# Designing a minibinder against the F106 face of a Saprospira DUF7793 protein

The residue that stands out at this site is a phenylalanine sitting exposed on a target helix, with leucines and an isoleucine for company. A helix that greasy invites a binder to cover it with greasy side chains of its own, while the polar and charged residues around it ask for something different. The target is a DUF7793 domain-containing protein from Saprospira, and the binder is an 88-residue minibinder.

Target sequence: MQAKNYQKERIELASCTIYWSYNSAILEQVIHEHYTVQIEDAKEIDQTIARMAVARGQAVYHLADIRQIKGGTVEARRKFSADFPSCVRAVALLVSGAVSRLLGNFLIQLSHADIPIQLFVDREEAIDWLLEQKSKQQ

Starting binder sequence: MLSEEEIKEKFKELFKDFRKVFEGFDEEEDDIDVFAFILEEFEEGRLEKLKELFKKHGLEEYFEIIKENYDAISFIVGFAKELKKKKK

Structure prediction before any mutation:
């Protein structure tokens, strides 16, 4: 019953896969192709992220890959935000190229969020941006 | 080719018009709440009047983007709206 931390930090859920990457610098979440996020999924995801952060004793720099998402119900979106883990220090939302970067970032600016949140269409840019956020906060 | 500032300005004017047209709208709601109501019009399929509103403000491209990417944009808006509430 001897656990290896990096291998046990990969979690497969009905809605997504969540895992640490880049030497545990980034917590990646990939929403499964054509999946519609339900209220129960949103709760499970928040709980899983918080548990993974506690297990490592570290902050979360979150890459949320929603390029393949079919959607999320209104209730799921509202519930996802209710238990937003305080351990999350930055969020990169990876969206398909059809979503306008300018529109998405405008909408995020309306939130006046306390942490850095930004949309990307390019995975490598999202990763680089998250690593930069981690560097600034150390 | 719209700049980030031009997009902000155009959506501000669109929000003003939406508030006038949408009779049941609560005056204390801010811009993110107004956008959330606009998304309800997309979900309900009441698109004719909404498309004309976007065209009036030079935002027809964004009407099409929202329509074709409703689920991702709804997620973003819902997330942003809840983050804003937590600051209060």
């Amino acid at each position: 019953m001897q656990a290896k931390n990096y291998q046990k930090e990969r979690i497969e859920l009905a809605s997504c896969t969540i895992y640490w990457s880049y030497n545990s610098a980034i917590l990646e979440q990939v929403i499964h192709e054509h999946y519609t996020v339900q209220i129960e999924d949103a709760k499970e995801i928040d709980q899983t992220i918080a548990r993974m952060a506690v297990a490592r004793g570290q902050a979360v720099y979150h890459l949320a890959d929603i390029r393949q998402i079919k959607g999320g119900t209104v209730e799921a979106r509202r519930k996802f935000s209710a238990d937003f883990p305080s351990c999350v220090r930055a969020v990169a939302l990876l969206v398909s190229g059809a979503v306008s970067r300018l529109l998405g970032n405008f909408l995020i600016q309306l939130s006046h969020a306390d942490i850095p949140i930004q949309l990307f269409v390019d995975r490598e840019e999202a990763i680089d941006w998250l690593l930069e956020q981690k560097s600034k906060q150390q | 080719m719209l700049s980030e500032e031009e997009i902000k300005e155009k959506f501000k004017e669109l929000f003003k018009d939406f508030r006038k047209v949408f009779e049941g709208f609560d005056e204390e709601e801010d811009d993110i709440d107004v956008f959330a109501f606009i998304l309800e019009e997309f979900e309900e399929g009441r698109l004719e009047k909404l498309k004309e509103l976007f065209k009036k403000h030079g935002l027809e491209e964004y009407f099409e983007i929202i329509k074709e990417n409703y689920d991702a944009i709804s997620f973003i808006v819902g997330f942003a709206k809840e983050l804003k509430k937590k600051k209060k």

That phenylalanine is F106 of the target. Its helix also supplies L102, L103, L107, I108 and L110, with S100 near one end. Nearby lie the target's R77 and the loop residues F80 and F84. In the starting model, binder helices 1, 2 and 4 cover this surface: F11 and F15 of helix 1 sit against F106, F35 of helix 2 against L107, and I76 of helix 4 against L107, I108 and L119.

All structures and effects here come from computer modelling of the interface; nothing was measured at the bench. Each mutant is built on the best design so far, and its mutations are kept only if it is predicted to bind better.

## Around L107 and F106

F35->L + A80->L is predicted to leave binding about unchanged, so neither mutation is kept. On helix 2, F35 packs on the target's L107; L35 packs on F106 instead. On helix 4, the small A80 touches I108, but the larger L80 finds no lasting contact. The binder also shifts, losing the E4 hydrogen bond to Q109 while Y62 and I66 gain contact with L102. Perhaps these gains and losses roughly cancel.

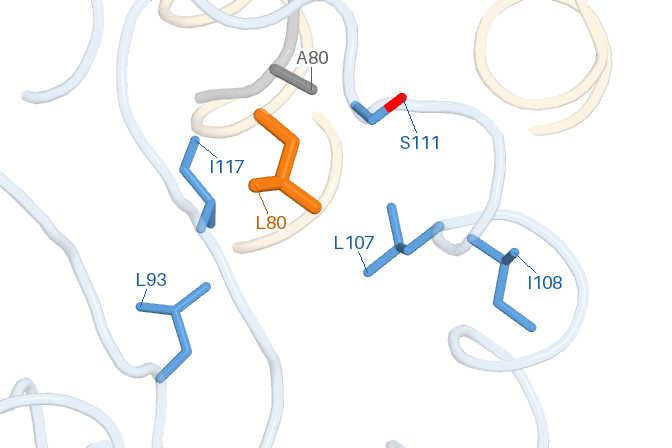
Close-up of A80->L, with the old side chain in gray, the new one in orange, and the target's L93, L107, I108, S111 and I117 in blue. The close-ups each come from a single predicted structure, whose polar contacts are dashed; the text follows the consensus of the predictions, so the two can differ.

I76->F + E82->A, both on helix 4, is predicted to impair binding. I76 packs on the target's L107, I108 and L119. F76 keeps L107 and L119 and adds L93 and I117, but loses I108. A82 still touches S81, as E82 does. The pose moves, and K8 and I66 lose their contacts with F106 and L103. The bulkier ring may be hard to fit without that shift, though the pair does not separate the two mutations.

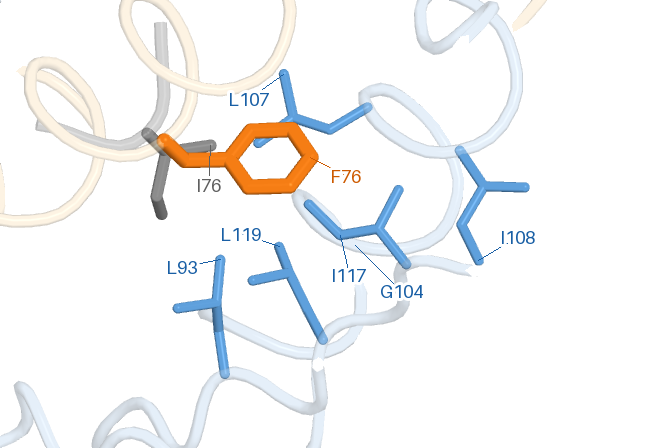
Close-up of I76->F, with the target's L93, G104, L107, I108, I117 and L119.

F11->Y + D31->S is computed to be neutral, and the best design so far stands. F11, on helix 1, packs on the target's L103 and F106; Y11 keeps only F106. D31, at the start of helix 2, packs on L110, whereas S31 makes only faint contacts. In a shifted pose, F35 picks up L102 and F106 while E4 loses its hydrogen bond to Q109. The new contacts may make up for the lost ones.

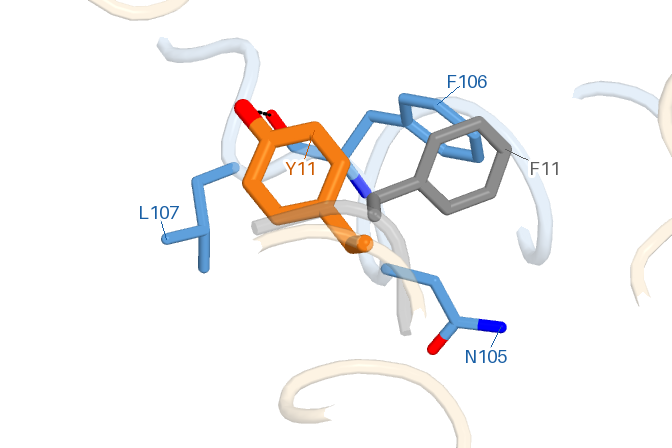
Close-up of F11->Y, the old binder laid onto the new pose, with the target's N105, F106 and L107.

L2->F + I66->M also comes out about level with the best design so far. L2, in the loop before helix 1, has only a glancing contact with the target's L102, and F2 has no steady one. On helix 4, I66 packs on L103, while M66 reaches L102. The pose shifts again, with F35 gaining L102 and F106 and K8 losing F106. Methionine is still hydrophobic, which may be why this greasy patch tolerates it.

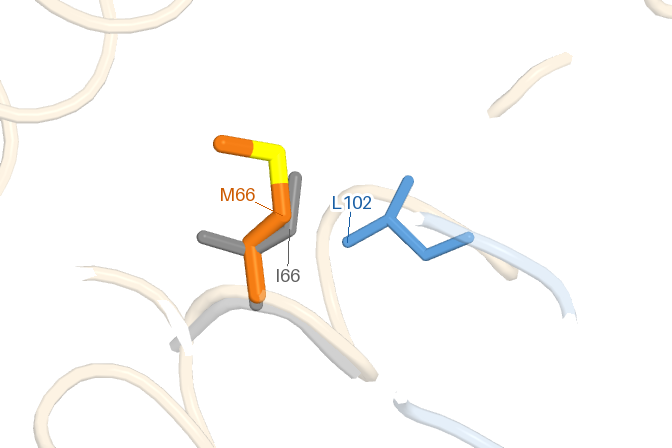
Close-up of I66->M, the old binder laid onto the new pose, with the target's L102.

## Around S100 and the arginines

N69->D + E82->A, both on helix 4, is predicted to improve binding, and both mutations are carried forward. N69 packs on the target's A98 and V99; D69 instead hydrogen-bonds to S100. E82 packs on S81, and A82 leaves only light contact with F80 and the target's own A82. Elsewhere, the backbone of A36 now hydrogen-bonds to R77, L39 packs on R77 and E40 on R78. An acidic side chain plausibly suits the polar S100, but the gain belongs to the pair.

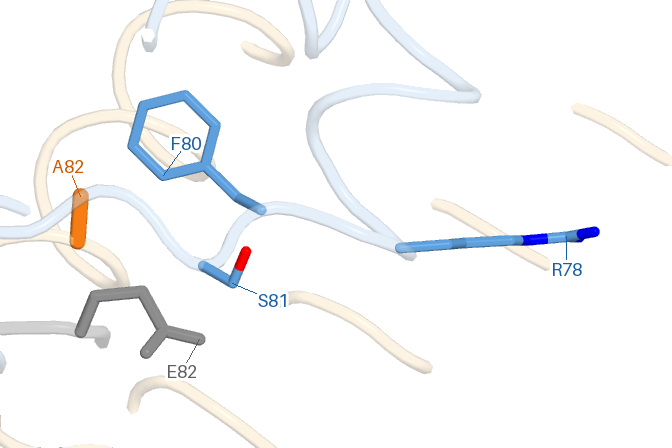
Close-up of E82->A, with the target's R78, F80 and S81.

F11->Y + D31->N is predicted to impair binding. Neither position loses its partners: Y11 still packs on the target's L103 and F106, and N31 on L110. What disappears is farther off, namely the contacts of A36 and L39 with R77 and of E40 with R78. The direct contacts do not explain the drop; tyrosine's polar hydroxyl in greasy surroundings is one possible cost.

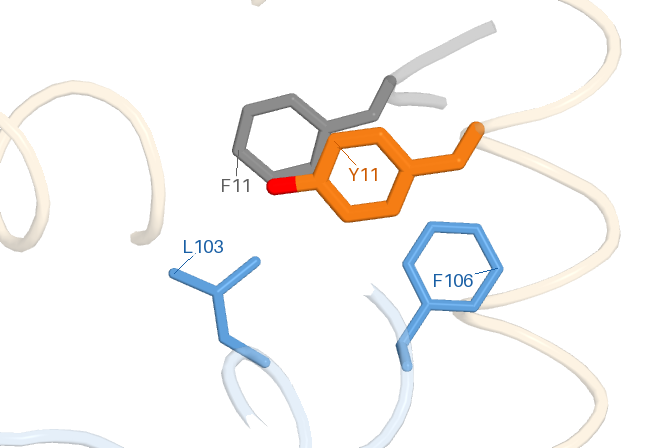
Close-up of F11->Y, with the target's L103 and F106.

F11->W + I66->A is computed to be unfavorable. W11 holds on to both the target's L103 and F106, but A66 no longer reaches L103. E4 gains a salt bridge with R101 and F35 gains L103, yet I76 loses L107 and I108. Alanine is probably too short to fill the space isoleucine leaves, though the tryptophan may contribute as well.

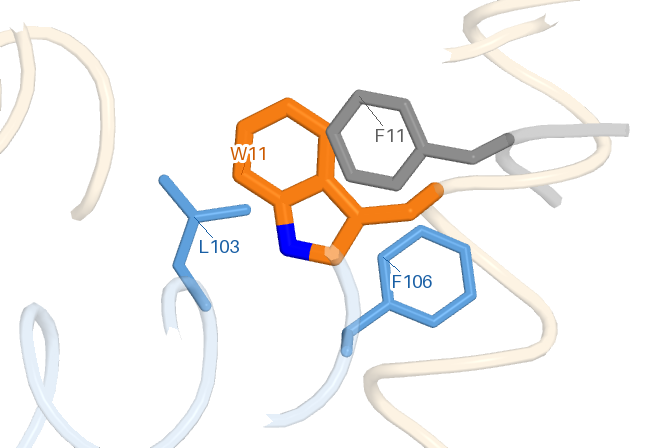
Close-up of F11->W, with the target's L103 and F106.

L39->D + K84->L is predicted to impair binding severely. In the best design so far, L39 of helix 2 packs on the target's R77, and K84, in the loop after helix 4, lightly touches S111. The mutant's predicted pose is too uncertain to say what D39 or L84 touches. An acid near an arginine might look attractive on paper, but here the contacts offer no explanation for the large loss.

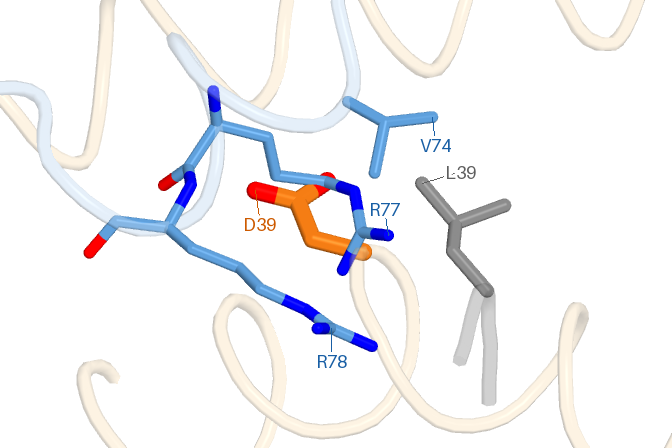
Close-up of L39->D, the mutant laid onto the earlier design's pose, with the target's V74, R77 and R78.

## Around I108 and F84

I76->L, a single mutation on helix 4, is predicted to impair binding. I76 packs on the target's G104, L107 and I108, while L76 packs only on L119. V77 gains L107 and K8 regains its hydrogen bond to Q109, but A36 and L39 lose R77. Leucine is as greasy as isoleucine and the same size, so the difference probably lies in its shape. With nothing else mutated, the effect belongs to this position.

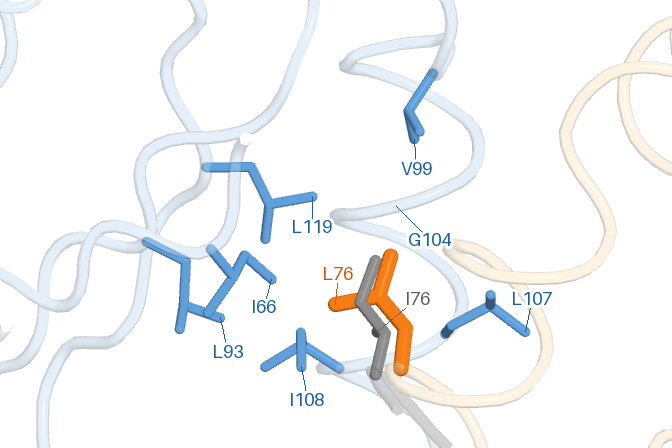
Close-up of I76->L, with the target's I66, L93, V99, G104, L107, I108 and L119.

K8->L + L83->F is predicted to impair binding. On helix 1, L8 still packs on the target's F106, as K8 does. Near the end of helix 4, F83 keeps L83's contacts with F84, A113 and I117 and adds I115. Away from the mutations, D31 loses L110, and I76 trades L107 for L119. More contact at position 83 does not rescue the mutant; the larger ring may disturb its neighbors.

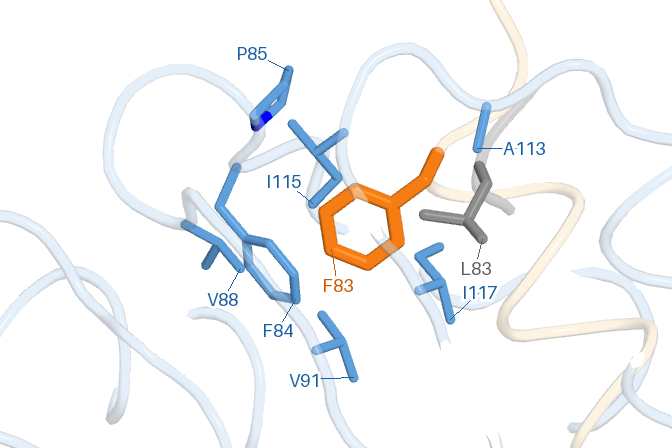
Close-up of L83->F, with the target's F84, P85, V88, V91, A113, I115 and I117.

Y70->A, another single mutation on helix 4, is computed to be unfavorable. Y70 packs on the target's V74 and hydrogen-bonds to R77; A70 has no steady contact with either. I76 also gives up L107 and I108 for L119, and the A36 backbone loses its hydrogen bond to R77. Alanine has neither the ring nor the hydroxyl, which likely accounts for much of the loss.

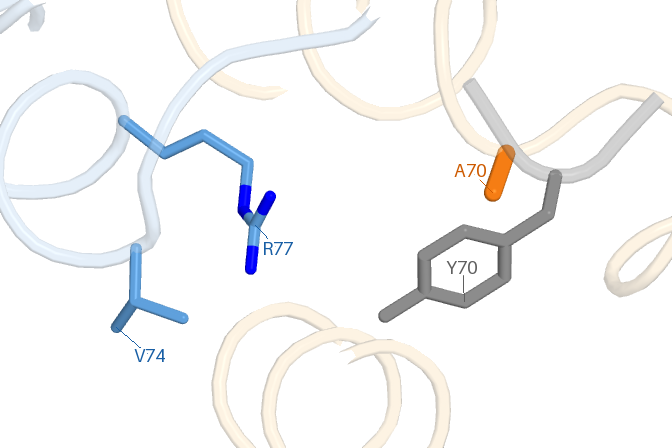
Close-up of Y70->A, with the target's V74 and R77.

A72->V + L83->I, both on helix 4, is predicted to improve binding, and the pair joins the best design so far. A72 barely meets the target's I69, whereas V72 packs on V95. I83 keeps F84 and A113, swapping I117 for S111. I65 now packs on S100, and the backbones of K85 and the target's S111 hydrogen-bond. Contacts to R77 and R78 are lost in exchange. Valine's extra bulk may help at 72, but the two mutations are not separated.

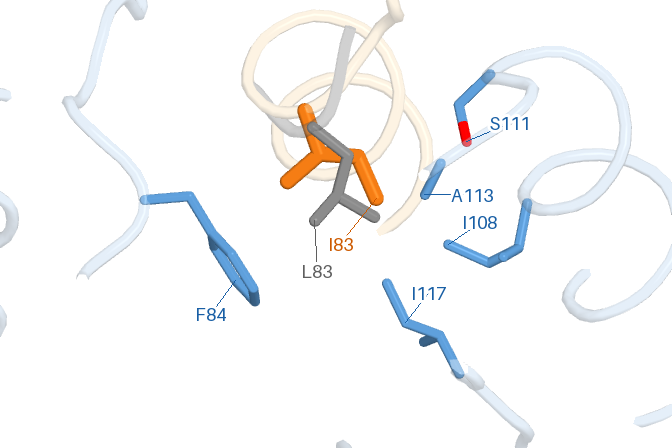
Close-up of L83->I, with the target's F84, I108, S111, A113 and I117.

## Around L103, F84 and V99

F11->W + I73->E is predicted to impair binding severely. W11 keeps the target's F106 but loses L103. On helix 4, E73 still packs on L103, as I73 does. I7 loses F106, Y62 loses V99 and I65 loses S100. A charged glutamate against a leucine is a likely cost, although the tryptophan is there too.

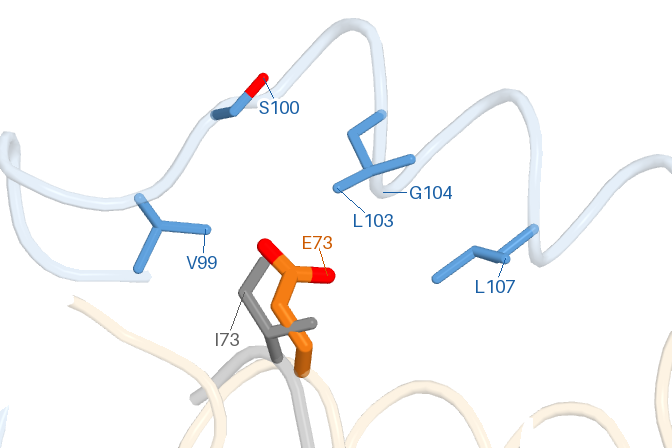
Close-up of I73->E, with the target's V99, S100, L103, G104 and L107.

F79->L + K84->S is predicted to make little difference, and neither mutation is kept. F79, on helix 4, packs on the target's F84, L93, I108 and I117. L79 keeps F84 and I108 and adds F80. S84 only grazes S111, which K84 packs on, and K85 loses its backbone hydrogen bond there. Leucine keeps position 79 hydrophobic, which may be why the change is tolerated.

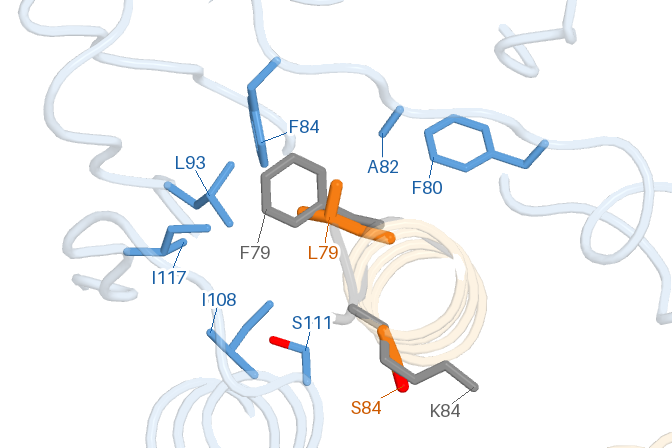
Close-up of F79->L and K84->S, with the target's F80, A82, F84, L93, I108, S111 and I117.

G78->S + F79->R, again on helix 4, is computed to be strongly unfavorable. The S78 side chain hydrogen-bonds to the backbone of the target's R77, and that of R79 to the backbone of F80. But R79 gives up L93, I108 and I117, V72 loses V95, and E40 loses a salt bridge with R78. Two new hydrogen bonds apparently do not repay placing a positive charge where a greasy ring was.

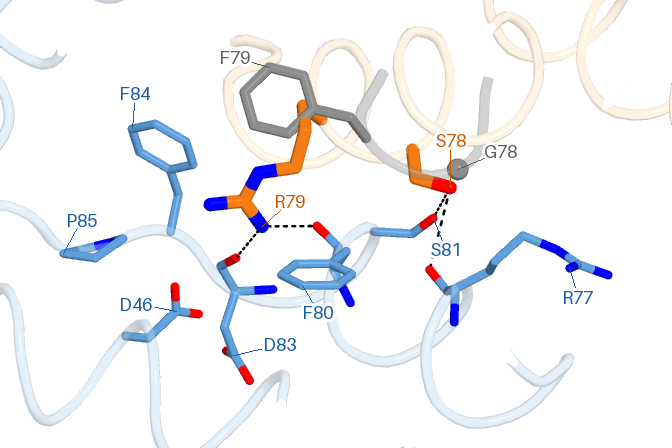
Close-up of F79->R and G78->S, with the target's D46, R77, F80, S81, D83, F84 and P85.

F11->Y + F35->I is predicted to impair binding severely. Y11 keeps the target's L103 and F106 and even adds L102. I35 keeps L107 but loses L103. Around them, I7 and F15 lose F106, and Y62 loses L103. Isoleucine is smaller than phenylalanine and may leave space unfilled, but the pair hides how much each mutation costs.

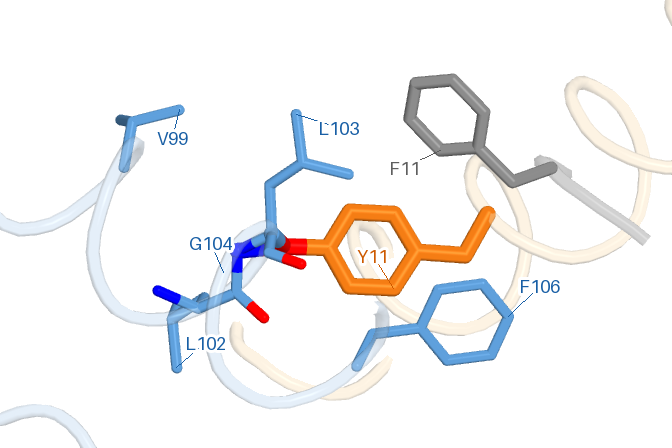
Close-up of F11->Y, the old binder laid onto the new pose, with the target's V99, L102, L103, G104 and F106.

I65->V, a single mutation on helix 4, is predicted to improve binding and is carried forward. V65 packs on the target's V99 and S100, exactly as I65 does, and I7 gains L102. Valine is slightly smaller and may simply fit better, but contacts this similar do not really explain the gain.

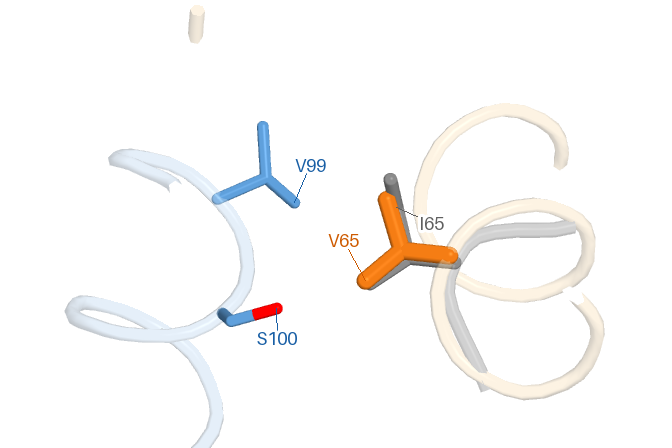
Close-up of I65->V, with the target's V99 and S100.

This last mutant is the overall best. It carries N69->D, E82->A, A72->V, L83->I and I65->V, and its predicted binding is far better than that of the starting design.

Final binder sequence: MLSEEEIKEKFKELFKDFRKVFEGFDEEEDDIDVFAFILEEFEEGRLEKLKELFKKHGLEEYFEVIKEDYDVISFIVGFAKAIKKKKK

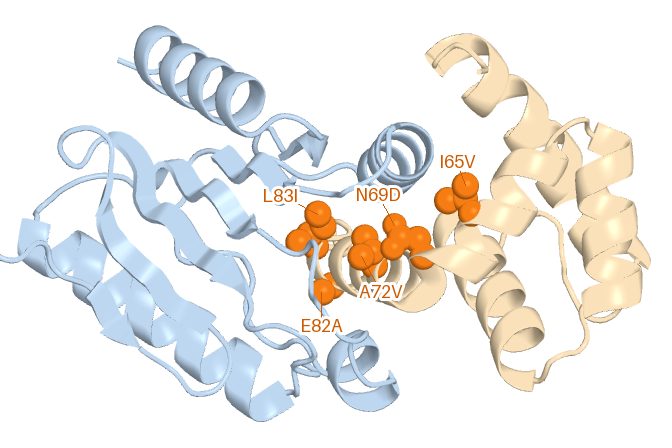
The whole final complex, with the target in pale blue, the binder in pale orange, and the side chains that differ from the start as orange spheres.

## What this target wants from a binder

The predictions favor a greasy center. Binder F11, F15, F35, I66, I73 and I76 cover the target's L103, F106, L107 and I108. Position 76 gives the clearest lesson: isoleucine is preferred, since leucine alone is predicted to bind worse, and phenylalanine also fares worse in a pair. At 11, neither tyrosine nor tryptophan ever comes out ahead, though both were tried only alongside other mutations. At 35, leucine is tolerated in one pair, while isoleucine appears in a badly impaired one.

Toward F84, position 79 seems to need a hydrophobic side chain: leucine is tolerated, and arginine belongs to a strongly unfavorable pair. Isoleucine at 83 and valine at 72 arrive together in an improved mutant, so they are best treated as a set. Valine at 65, facing V99 and S100, is favored on its own.

Polar groups earn their place at the rim. Y70 is worth keeping for the target's V74 and R77. D69 meets S100, but its benefit is tied to E82->A, which also appears in a worse mutant with I76->F. In the final model, E43 forms a salt bridge with R77, and K85 forms one with D114.

What to avoid, as far as the predictions go, is charge in the greasy center, as at 73 or 79, and trimming side chains that fill it, as with alanine at 66. Those warnings come from paired mutations, so they are good candidates for testing one at a time.